# Mutating a minibinder against a probable molybdenum cofactor guanylyltransferase

The target is a probable molybdenum cofactor guanylyltransferase from Thermodesulfobacteriota.

Target sequence: MSKSDVTGIILAGGKSRRMGREKLFLDVGGQPLFERVFYPLRMVFDDILIVANDQKRFERYQVPLVSDIYPGSALGGLYSGLMHAATPWGFVCAADMPFVNLSLIRYLLTQTTNYDIVVPVSEQGVEPLFACYSKRCLPAMEQALENRQYKIIDVWETLRVCEVPMTKFRHLPAIETAFINLNREEDVHYSHQLLTPKRG

Starting binder sequence: MSEREKLEELRKRAREIFPKIKNVFIVEFILEVALKAVRKPRFEEDAKVVFKQIREQSGGEISKEEYKKKVLELLEVVKEVLEESKR

Modelled complex:
Amino acid sequence: MSKSDVTGIILAGGKSRRMGREKLFLDVGGQPLFERVFYPLRMVFDDILIVANDQKRFERYQVPLVSDIYPGSALGGLYSGLMHAATPWGFVCAADMPFVNLSLIRYLLTQTTNYDIVVPVSEQGVEPLFACYSKRCLPAMEQALENRQYKIIDVWETLRVCEVPMTKFRHLPAIETAFINLNREEDVHYSHQLLTPKRG
Amino acid sequence: MSEREKLEELRKRAREIFPKIKNVFIVEFILEVALKAVRKPRFEEDAKVVFKQIREQSGGEISKEEYKKKVLELLEVVKEVLEESKR
């Protein structure tokens, strides 16, 4: 699929954590955590947007800022971002992934033919917040949100989903860290350990 | 040269510039970032950040200092090849 048919969608307004939105601006390897997601996606996709309800800190990035119209779940943010995208597809990425894997993004974009969703399966299971979604998903997402069904995976029942098993992408460089999310301040410290190169 | 031929030449030159990076996907990503940065200068700062992140994904195959030099070399090669099409 052409990258011009896909909007990068960064979900920055998810549920409050202990550190909340402040963690997105903590330093990880010499840059704010959020920027470890923002800049790679901006280099991959011509169109990118940020979903957040507290938008002031994101204005500096000079991309469209989208309010989550169904706050309280990741599905609401996903729906709101995808609805605002000008392209037929969105690539959704959580804002707290310090090791965004560019090779994996490109691989997933090649798997969209005849599907509505392309999602990788890691050792932890499906990764719905690092995945491709067609705008054809919007009616099912809206119906789920209106019925207070907030599990993203449950929306998939009526959709054509490509679950990409890890055996298809395990060979890509740096895949072992691709799905790490930073949820707490001590997770930021752990990320610095991962950024220390091995002497070779 | 056609656009396709220029890209094929650039892929060859990029592999020659980064012989220590064995994974071809990494070298091709470095080239793609370089192409975007040269074609669309408003992304130069974005490119600097992403070049650093790509090196992190190379597993330490190349030192930070050598990598920086070779990225600059690649940027010059990209500029030269693209300028030939404008003349």
């Amino acid at each position: 699929m052409s990258k011009s048919d896909v909007t990068g969608i960064i979900l920055a307004g998810g549920k409050s954590r202990r550190m909340g939105r402040e963690k997105l601006f903590l330093d990880v390897g010499g840059q704010p955590l959020f920027e470890r997601v923002f800049y790679p996606l901006r280099m991959v996709f011509d169109d990118i947007l940020i979903v957040a309800n507290d938008q002031k800190r994101f204005e500096r990035y000079q991309v469209p800022l989208v309010s989550d119209i169904y706050p309280g779940s990741a599905l609401g943010g996903l729906y709101s971002g995808l609805m605002h995208a000008a392209t037929p597809w969105g690539f959704v990425c959580a804002a707290d992934m310090p090791f965004v894997n560019l090779s994996l993004i490109r691989y997933l974009l090649t798997q969209t033919t005849n599907y509505d969703i392309v999602v990788p399966v890691s050792e932890q299971g499906v990764e719905p917040l690092f995945a491709c979604y067609s705008k054809r998903c919007l009616p099912a997402m809206e119906q789920a949100l209106e019925n207070r069904q907030y599990k993203i995976i449950d929306v998939w029942e009526t959709l054509r989903v490509c679950e990409v098993p890890m055996t298809k992408f395990r060979h890509l460089p740096a895949i072992e860290t691709a799905f790490i999310n930073l949820n707490r301040e001590e997770d930021v410290h752990y990320s610095h350990q991962l950024l220390t190169p091995k002497r070779g | 040269m056609s656009e396709r031929e220029k890209l094929e030449e650039l892929r060859k030159r990029a592999r020659e510039i980064f012989p220590k990076i064995k994974n071809v996907f990494i070298v091709e990503f470095i080239l793609e970032v370089a192409l975007k940065a040269v074609r669309k200068p408003r992304f130069e700062e974005d490119a600097k950040v992403v070049f650093k992140q790509i090196r992190e994904q190379s597993g330490g195959e190349i030192s930070k200092e050598e990598y920086k030099k070779k990225v600059l070399e690649l940027l010059e090669v990209v500029k030269e090849v693209l300028e030939e099409s404008k003349r």

Every structure and outcome here is a computed prediction, and binding has not been measured.

## 1. Glu32Arg

Binder Glu32 forms a salt bridge with target Arg106. What happens when its charge is reversed?

The mutation is predicted to be tolerated, and the starting sequence remains the working design. Arg32 rests against Arg106 despite their like charges, which suggests the salt bridge contributes little.

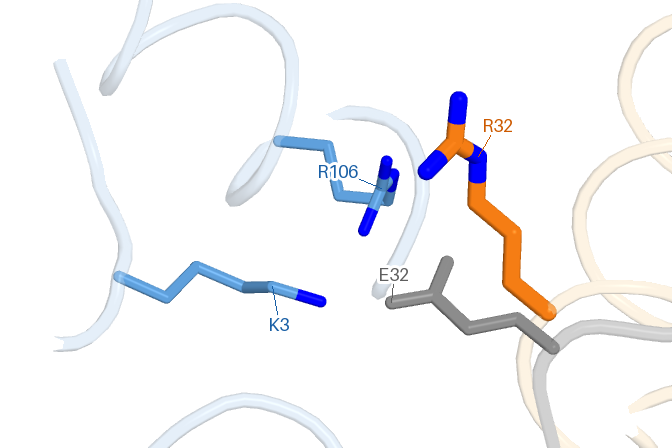
Glu32Arg beside target Lys3 and Arg106, with the old side chain gray, the new one orange and target residues blue. Each close-up shows one of several predicted models, with close polar atoms joined by dashes; some don't hold up in repeat predictions, and the text doesn't count them.

## 2. Asp46Glu and Val49Tyr

Binder Asp46 pairs with target Arg42 and, like binder Val49, touches target Tyr39. How do a longer acid and an aromatic ring fare here?

Predicted affinity increases, and this mutant becomes the working design. Glu46 keeps both contacts, while Tyr49 lies against target Gln31. The binder shifts: its Phe25 and Glu28 reach target Arg106, while its Lys36 loses two polar contacts. The gain may come from either mutation or the repositioning they bring.

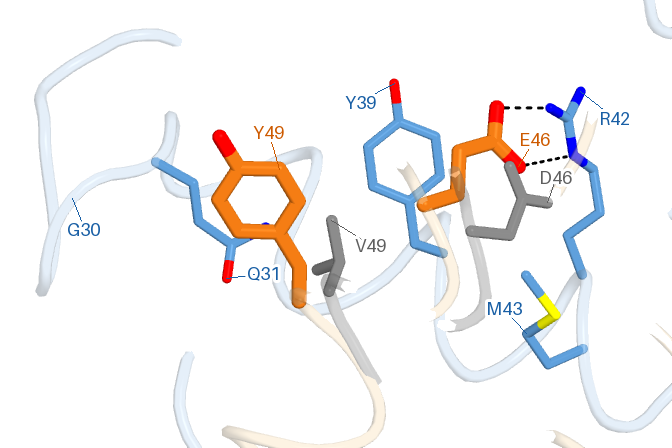
Asp46Glu and Val49Tyr with target Gln31, Tyr39, Arg42 and Met43.

## 3. Phe25Met and Tyr49Lys

Binder Phe25 touches target Ser103, Arg106, Tyr107 and Leu172, and binder Tyr49 touches target Gln31. What follows when flexible chains replace both rings?

This mutant comes out behind in the prediction and is dropped. Met25 retains only Ser103 and Leu172, while Lys49 pairs with target Glu35 and touches Tyr39. The new salt bridge does not secure a gain, and the cost cannot be assigned to either position.

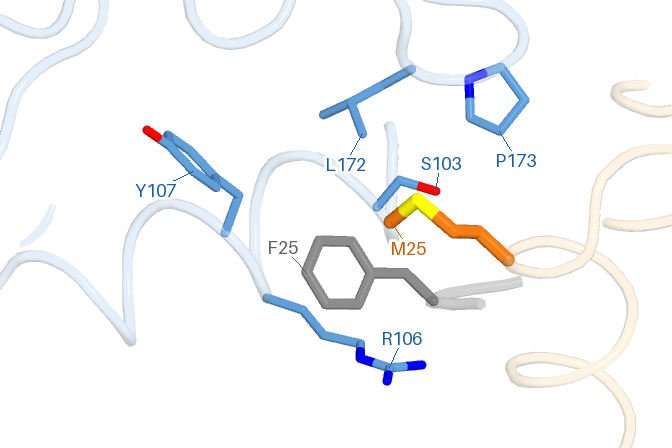
Phe25Met with target Ser103, Arg106, Tyr107 and Leu172.

## 4. Gln57Leu

Binder Gln57 hydrogen-bonds to the backbone of target Val100 and Leu102 and touches Ala174. How does leucine do in its place?

The mutation is predicted to be severely damaging and is rejected. The binder no longer has a reliable modelled position. Leucine's side chain cannot hydrogen-bond, so it probably leaves those backbone groups without a partner.

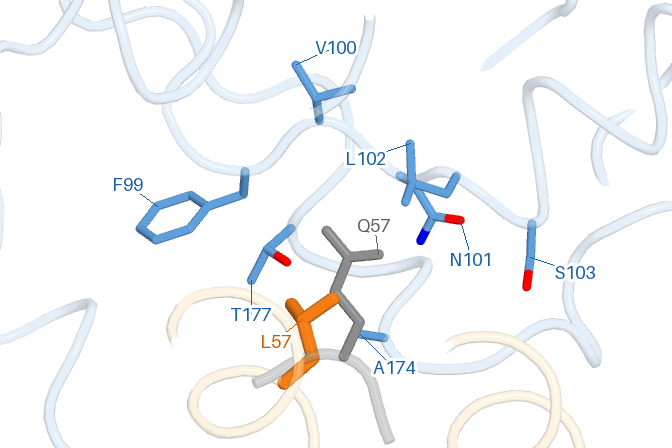
Gln57Leu with target Val100, Leu102 and Ala174.

## 5. Arg55Gln

Binder Arg55 has no lasting contact with the target. Does its charge matter?

Predicted affinity decreases, so Arg55 stays. Gln55 also makes no consistent contact, and binder Phe29 gains one with target Met43. These contacts do not explain the loss.

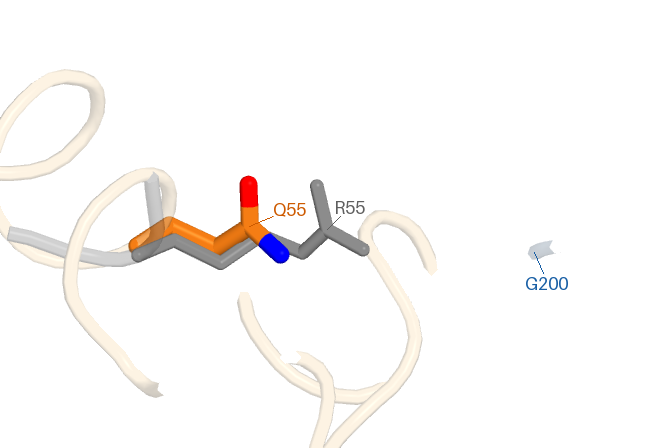
Arg55Gln with target Gly200.

## 6. Phe29Tyr and Lys52Phe

Binder Phe29 lies against target Val44, Leu102 and Arg106, while binder Lys52 hydrogen-bonds to the backbone of target Gly29. What do an added hydroxyl and a new ring bring?

The predicted effect is strongly negative, and neither mutation is kept. Tyr29 touches only Leu102, bonding to its backbone, and Phe52 finds no stable partner. Binder Gln57 also loses its bond to Leu102. Tyr29 may compete for that backbone, but the two mutations cannot be separated.

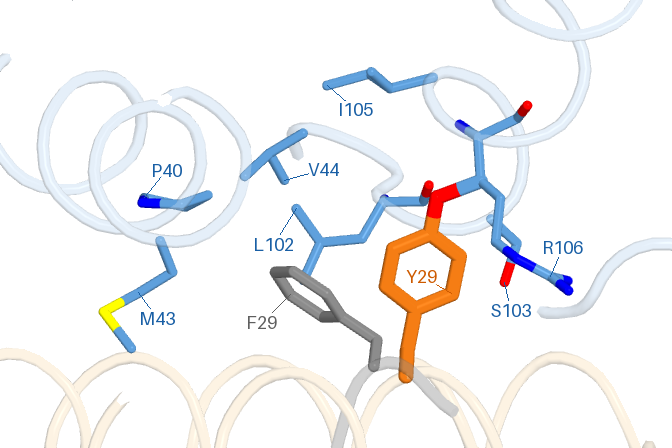
Phe29Tyr with target Val44, Leu102 and Arg106.

## 7. Ala47Leu and Gln57Asn

Binder Ala47 grazes target Met43, and binder Gln57 bonds to the target backbone at Val100 and Leu102. What if the first grows and the second shortens?

The mutant is far inferior by the score and is discarded. No dependable binding arrangement emerges. Asparagine may be too short to reach the backbone, leucine may crowd Met43, or both.

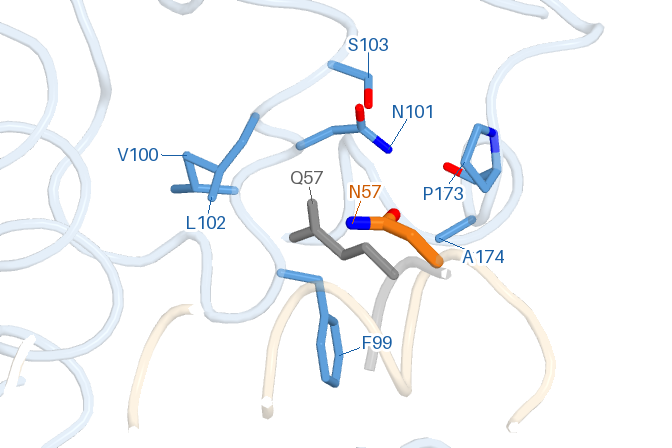
Gln57Asn laid onto the earlier design's pose, with target Val100, Leu102 and Ala174.

## 8. Phe25Ala and Phe43Leu

Binder Phe25 spans target Ser103, Arg106, Tyr107 and Leu172, while binder Phe43 meets target Arg42 and Met43. What is the effect of shrinking both?

The pair is predicted to be advantageous and enters the working design. Ala25 has no persistent contact, and Leu43 keeps Arg42. Binder Lys36 regains its hydrogen bond to the target's Met43 backbone and its salt bridge with target Asp46. Less bulk may let the binder settle better, though neither mutation can take the credit alone.

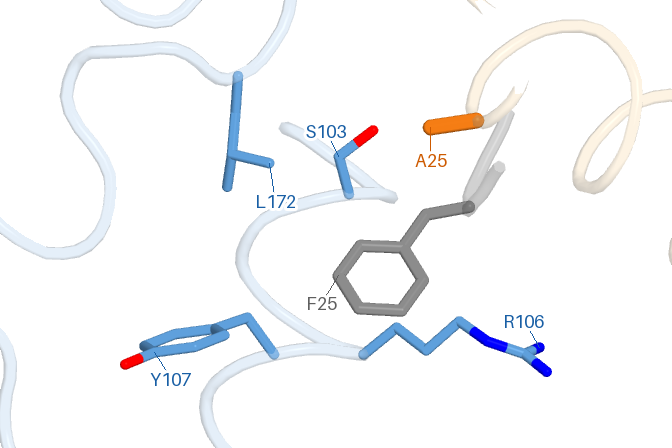
Phe25Ala with target Ser103, Arg106, Tyr107 and Leu172.

## 9. Lys40Arg and Glu46Tyr

Binder Lys40, in a loop, brushes target Asp46, while binder Glu46 pairs with target Arg42 and touches Tyr39. How do arginine and tyrosine compare?

Predicted affinity decreases sharply, and the working design stands. The binder's placement becomes uncertain. Losing the acid opposite Arg42 is a plausible cause, since Lys40Arg preserves charge, but neither mutation is tested alone.

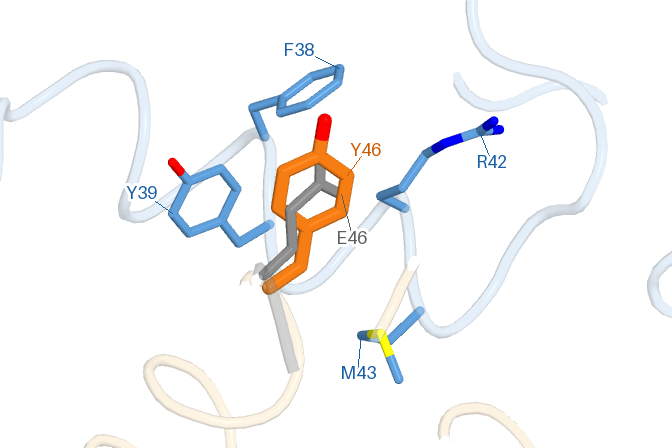
Glu46Tyr with target Phe38, Tyr39, Arg42 and Met43.

## 10. Phe29Asp

Binder Phe29 now contacts target Leu102, Ser103 and Arg106. What does a small acid do here?

The predicted effect is strongly positive, and Asp29 joins the working design. It still touches Leu102, hydrogen-bonds to both the side chain and backbone of Ser103, and forms a salt bridge with Arg106. A short carboxylate seems to match these polar groups much better than a ring does.

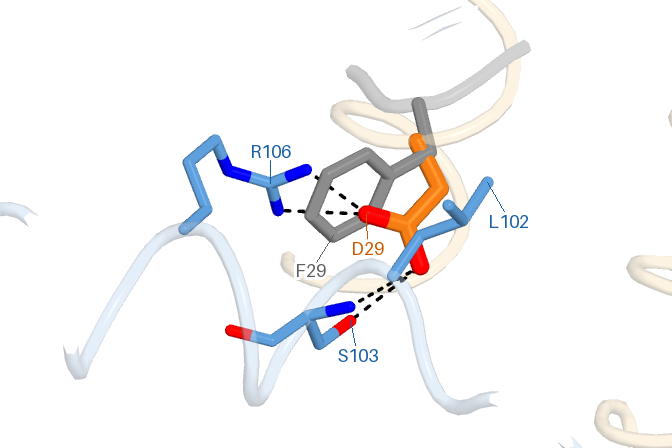
Phe29Asp with target Leu102, Ser103 and Arg106.

## 11. Ala47Leu

Binder Ala47 sits against target Met43. What does leucine do on its own?

It comes out far behind in the prediction, so alanine stays. Leu47 still touches Met43, but the binder shifts. Its Leu43 loses that methionine, and its Asp29 loses target Leu102 and the Ser103 backbone bond. The extra bulk probably pushes the binder out of place, which could also account for mutant 7.

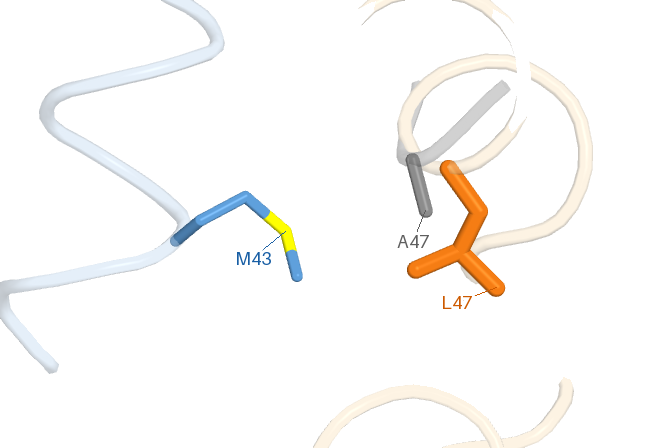
Ala47Leu with target Met43.

## 12. Ile26Gln and Glu46Asp

Binder Ile26 touches target Pro173, and binder Glu46 meets target Tyr39 and Arg42. What comes of a polar residue at 26 and a shorter acid at 46?

The predicted effect is neutral, and the working design is unchanged. Both new residues keep their predecessors' contacts. Either acid apparently reaches Arg42.

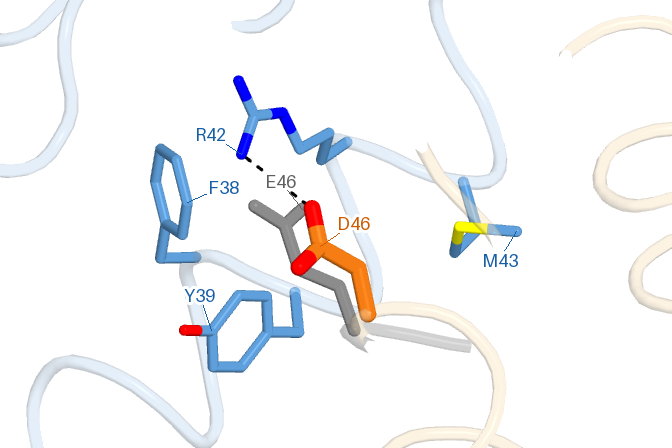
Glu46Asp with target Phe38, Tyr39, Arg42 and Met43.

## 13. Ile26Leu and Tyr49Val

Binder Ile26 rests on target Pro173, and binder Tyr49 on target Gln31 and Tyr39. How do leucine and the original valine perform?

The mutant is about level by the score and is not adopted. Leu26 keeps Pro173, while Val49 only skims its partners. Binder Lys52 loses its bond to target Gly29, and the backbone of binder Ala25 gains one to target Ser103. The tyrosine ring appears dispensable in this setting.

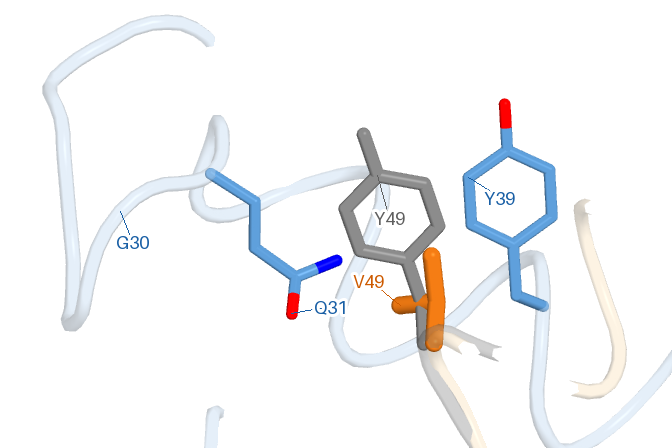
Tyr49Val with target Gly30, Gln31 and Tyr39.

## 14. Glu32Pro and Ile54Ala

Binder Glu32 now pairs with target Lys3, and binder Ile54 touches target Leu102. What happens with proline and alanine at these helical positions?

Predicted affinity decreases steeply, and both mutations are rejected. Neither new residue holds a target contact, and binder Ile26 leaves target Pro173. Since arginine was tolerated at 32, helix distortion by proline or lost hydrophobic packing at 54 is a likelier cause than lost charge.

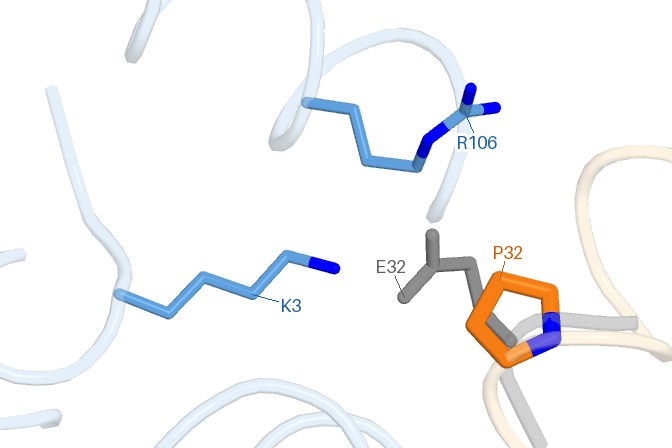
Glu32Pro with target Lys3 and Arg106.

## 15. Ile26Leu and Val33Ile

Binder Ile26 meets target Pro173, and binder Val33 meets target Met43. What do two conservative hydrophobic swaps do?

They are predicted to be tolerated, with no clear gain, and are not carried forward. Leu26 keeps Pro173, while Ile33 reaches target Leu102 as well as Met43. There seems to be room for an extra carbon, but little reward.

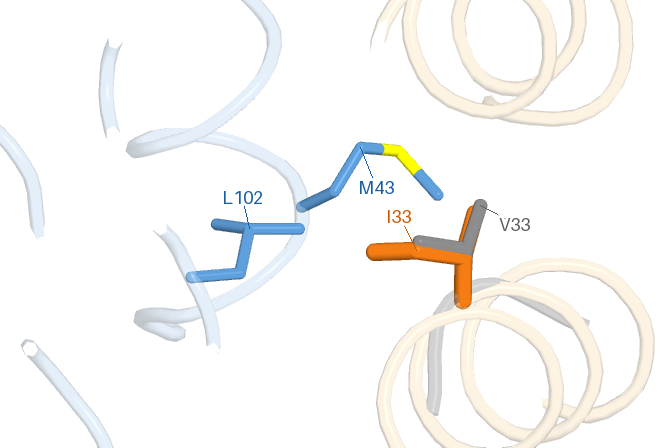
Val33Ile with target Met43 and Leu102.

## 16. Glu46Gln and Gln57Met

Binder Glu46 pairs with target Arg42, while binder Gln57 bonds to the backbone of target Val100 and touches Ala174. How do a neutral amide at 46 and a nonpolar chain at 57 fare?

The pair is predicted to be highly damaging and is discarded. No trustworthy docked structure results. Gln46 cannot form a salt bridge and methionine lacks glutamine's amide, so either change could be responsible.

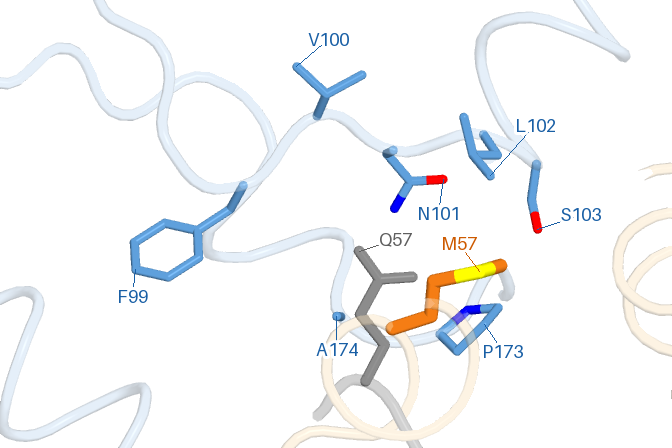
Gln57Met with target Val100, Leu102 and Ala174.

## What this target wants from a binder

The best design is mutant 10, which carries Phe25Ala, Phe29Asp, Phe43Leu, Asp46Glu and Val49Tyr. It comes out far ahead of the start in the prediction, with a confidently modelled interface.

Final binder sequence: MSEREKLEELRKRAREIFPKIKNVAIVEDILEVALKAVRKPRLEEEAKYVFKQIREQSGGEISKEEYKKKVLELLEVVKEVLEESKR

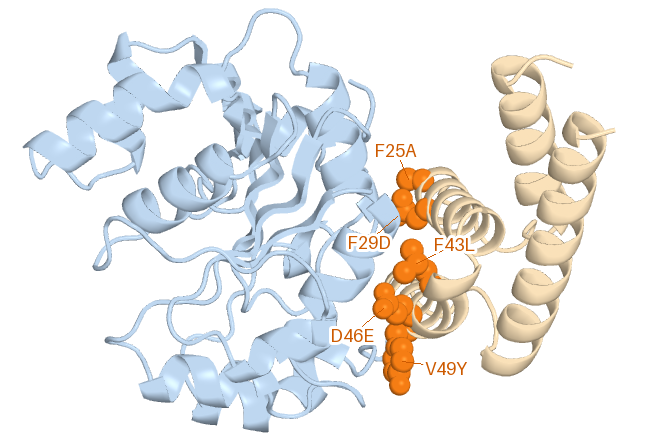
The whole final complex, with the target pale blue, the binder pale orange and side chains that differ from the start as orange spheres.

The predictions favor aspartate at binder position 29, facing target Ser103 and Arg106, and glutamine at 57, bonding to the target's Val100 backbone. They also favor either acid at binder position 46, opposite target Arg42, although its losses come only in double mutants.

Around target Met43, they favor modest hydrophobic side chains on the binder: alanine at 47, valine or isoleucine at 33, and leucine at 43, the last tested only alongside Ala25. Binder Ile54 against target Leu102 is worth retaining, as is binder Arg55, for reasons the contacts do not reveal. Binder Val50, Gln53 and Glu56 also line the interface, along target Arg36, Tyr39 and Pro40, but are untested.

Binder position 26 accepts isoleucine, leucine or glutamine, 32 accepts either charge, and 49 accepts tyrosine or valine. The predictions argue most directly against leucine at 47, replacing Gln57 and a ring at 29. With less certainty, they also discourage removing the acid at 46 or putting proline into the helix at 32.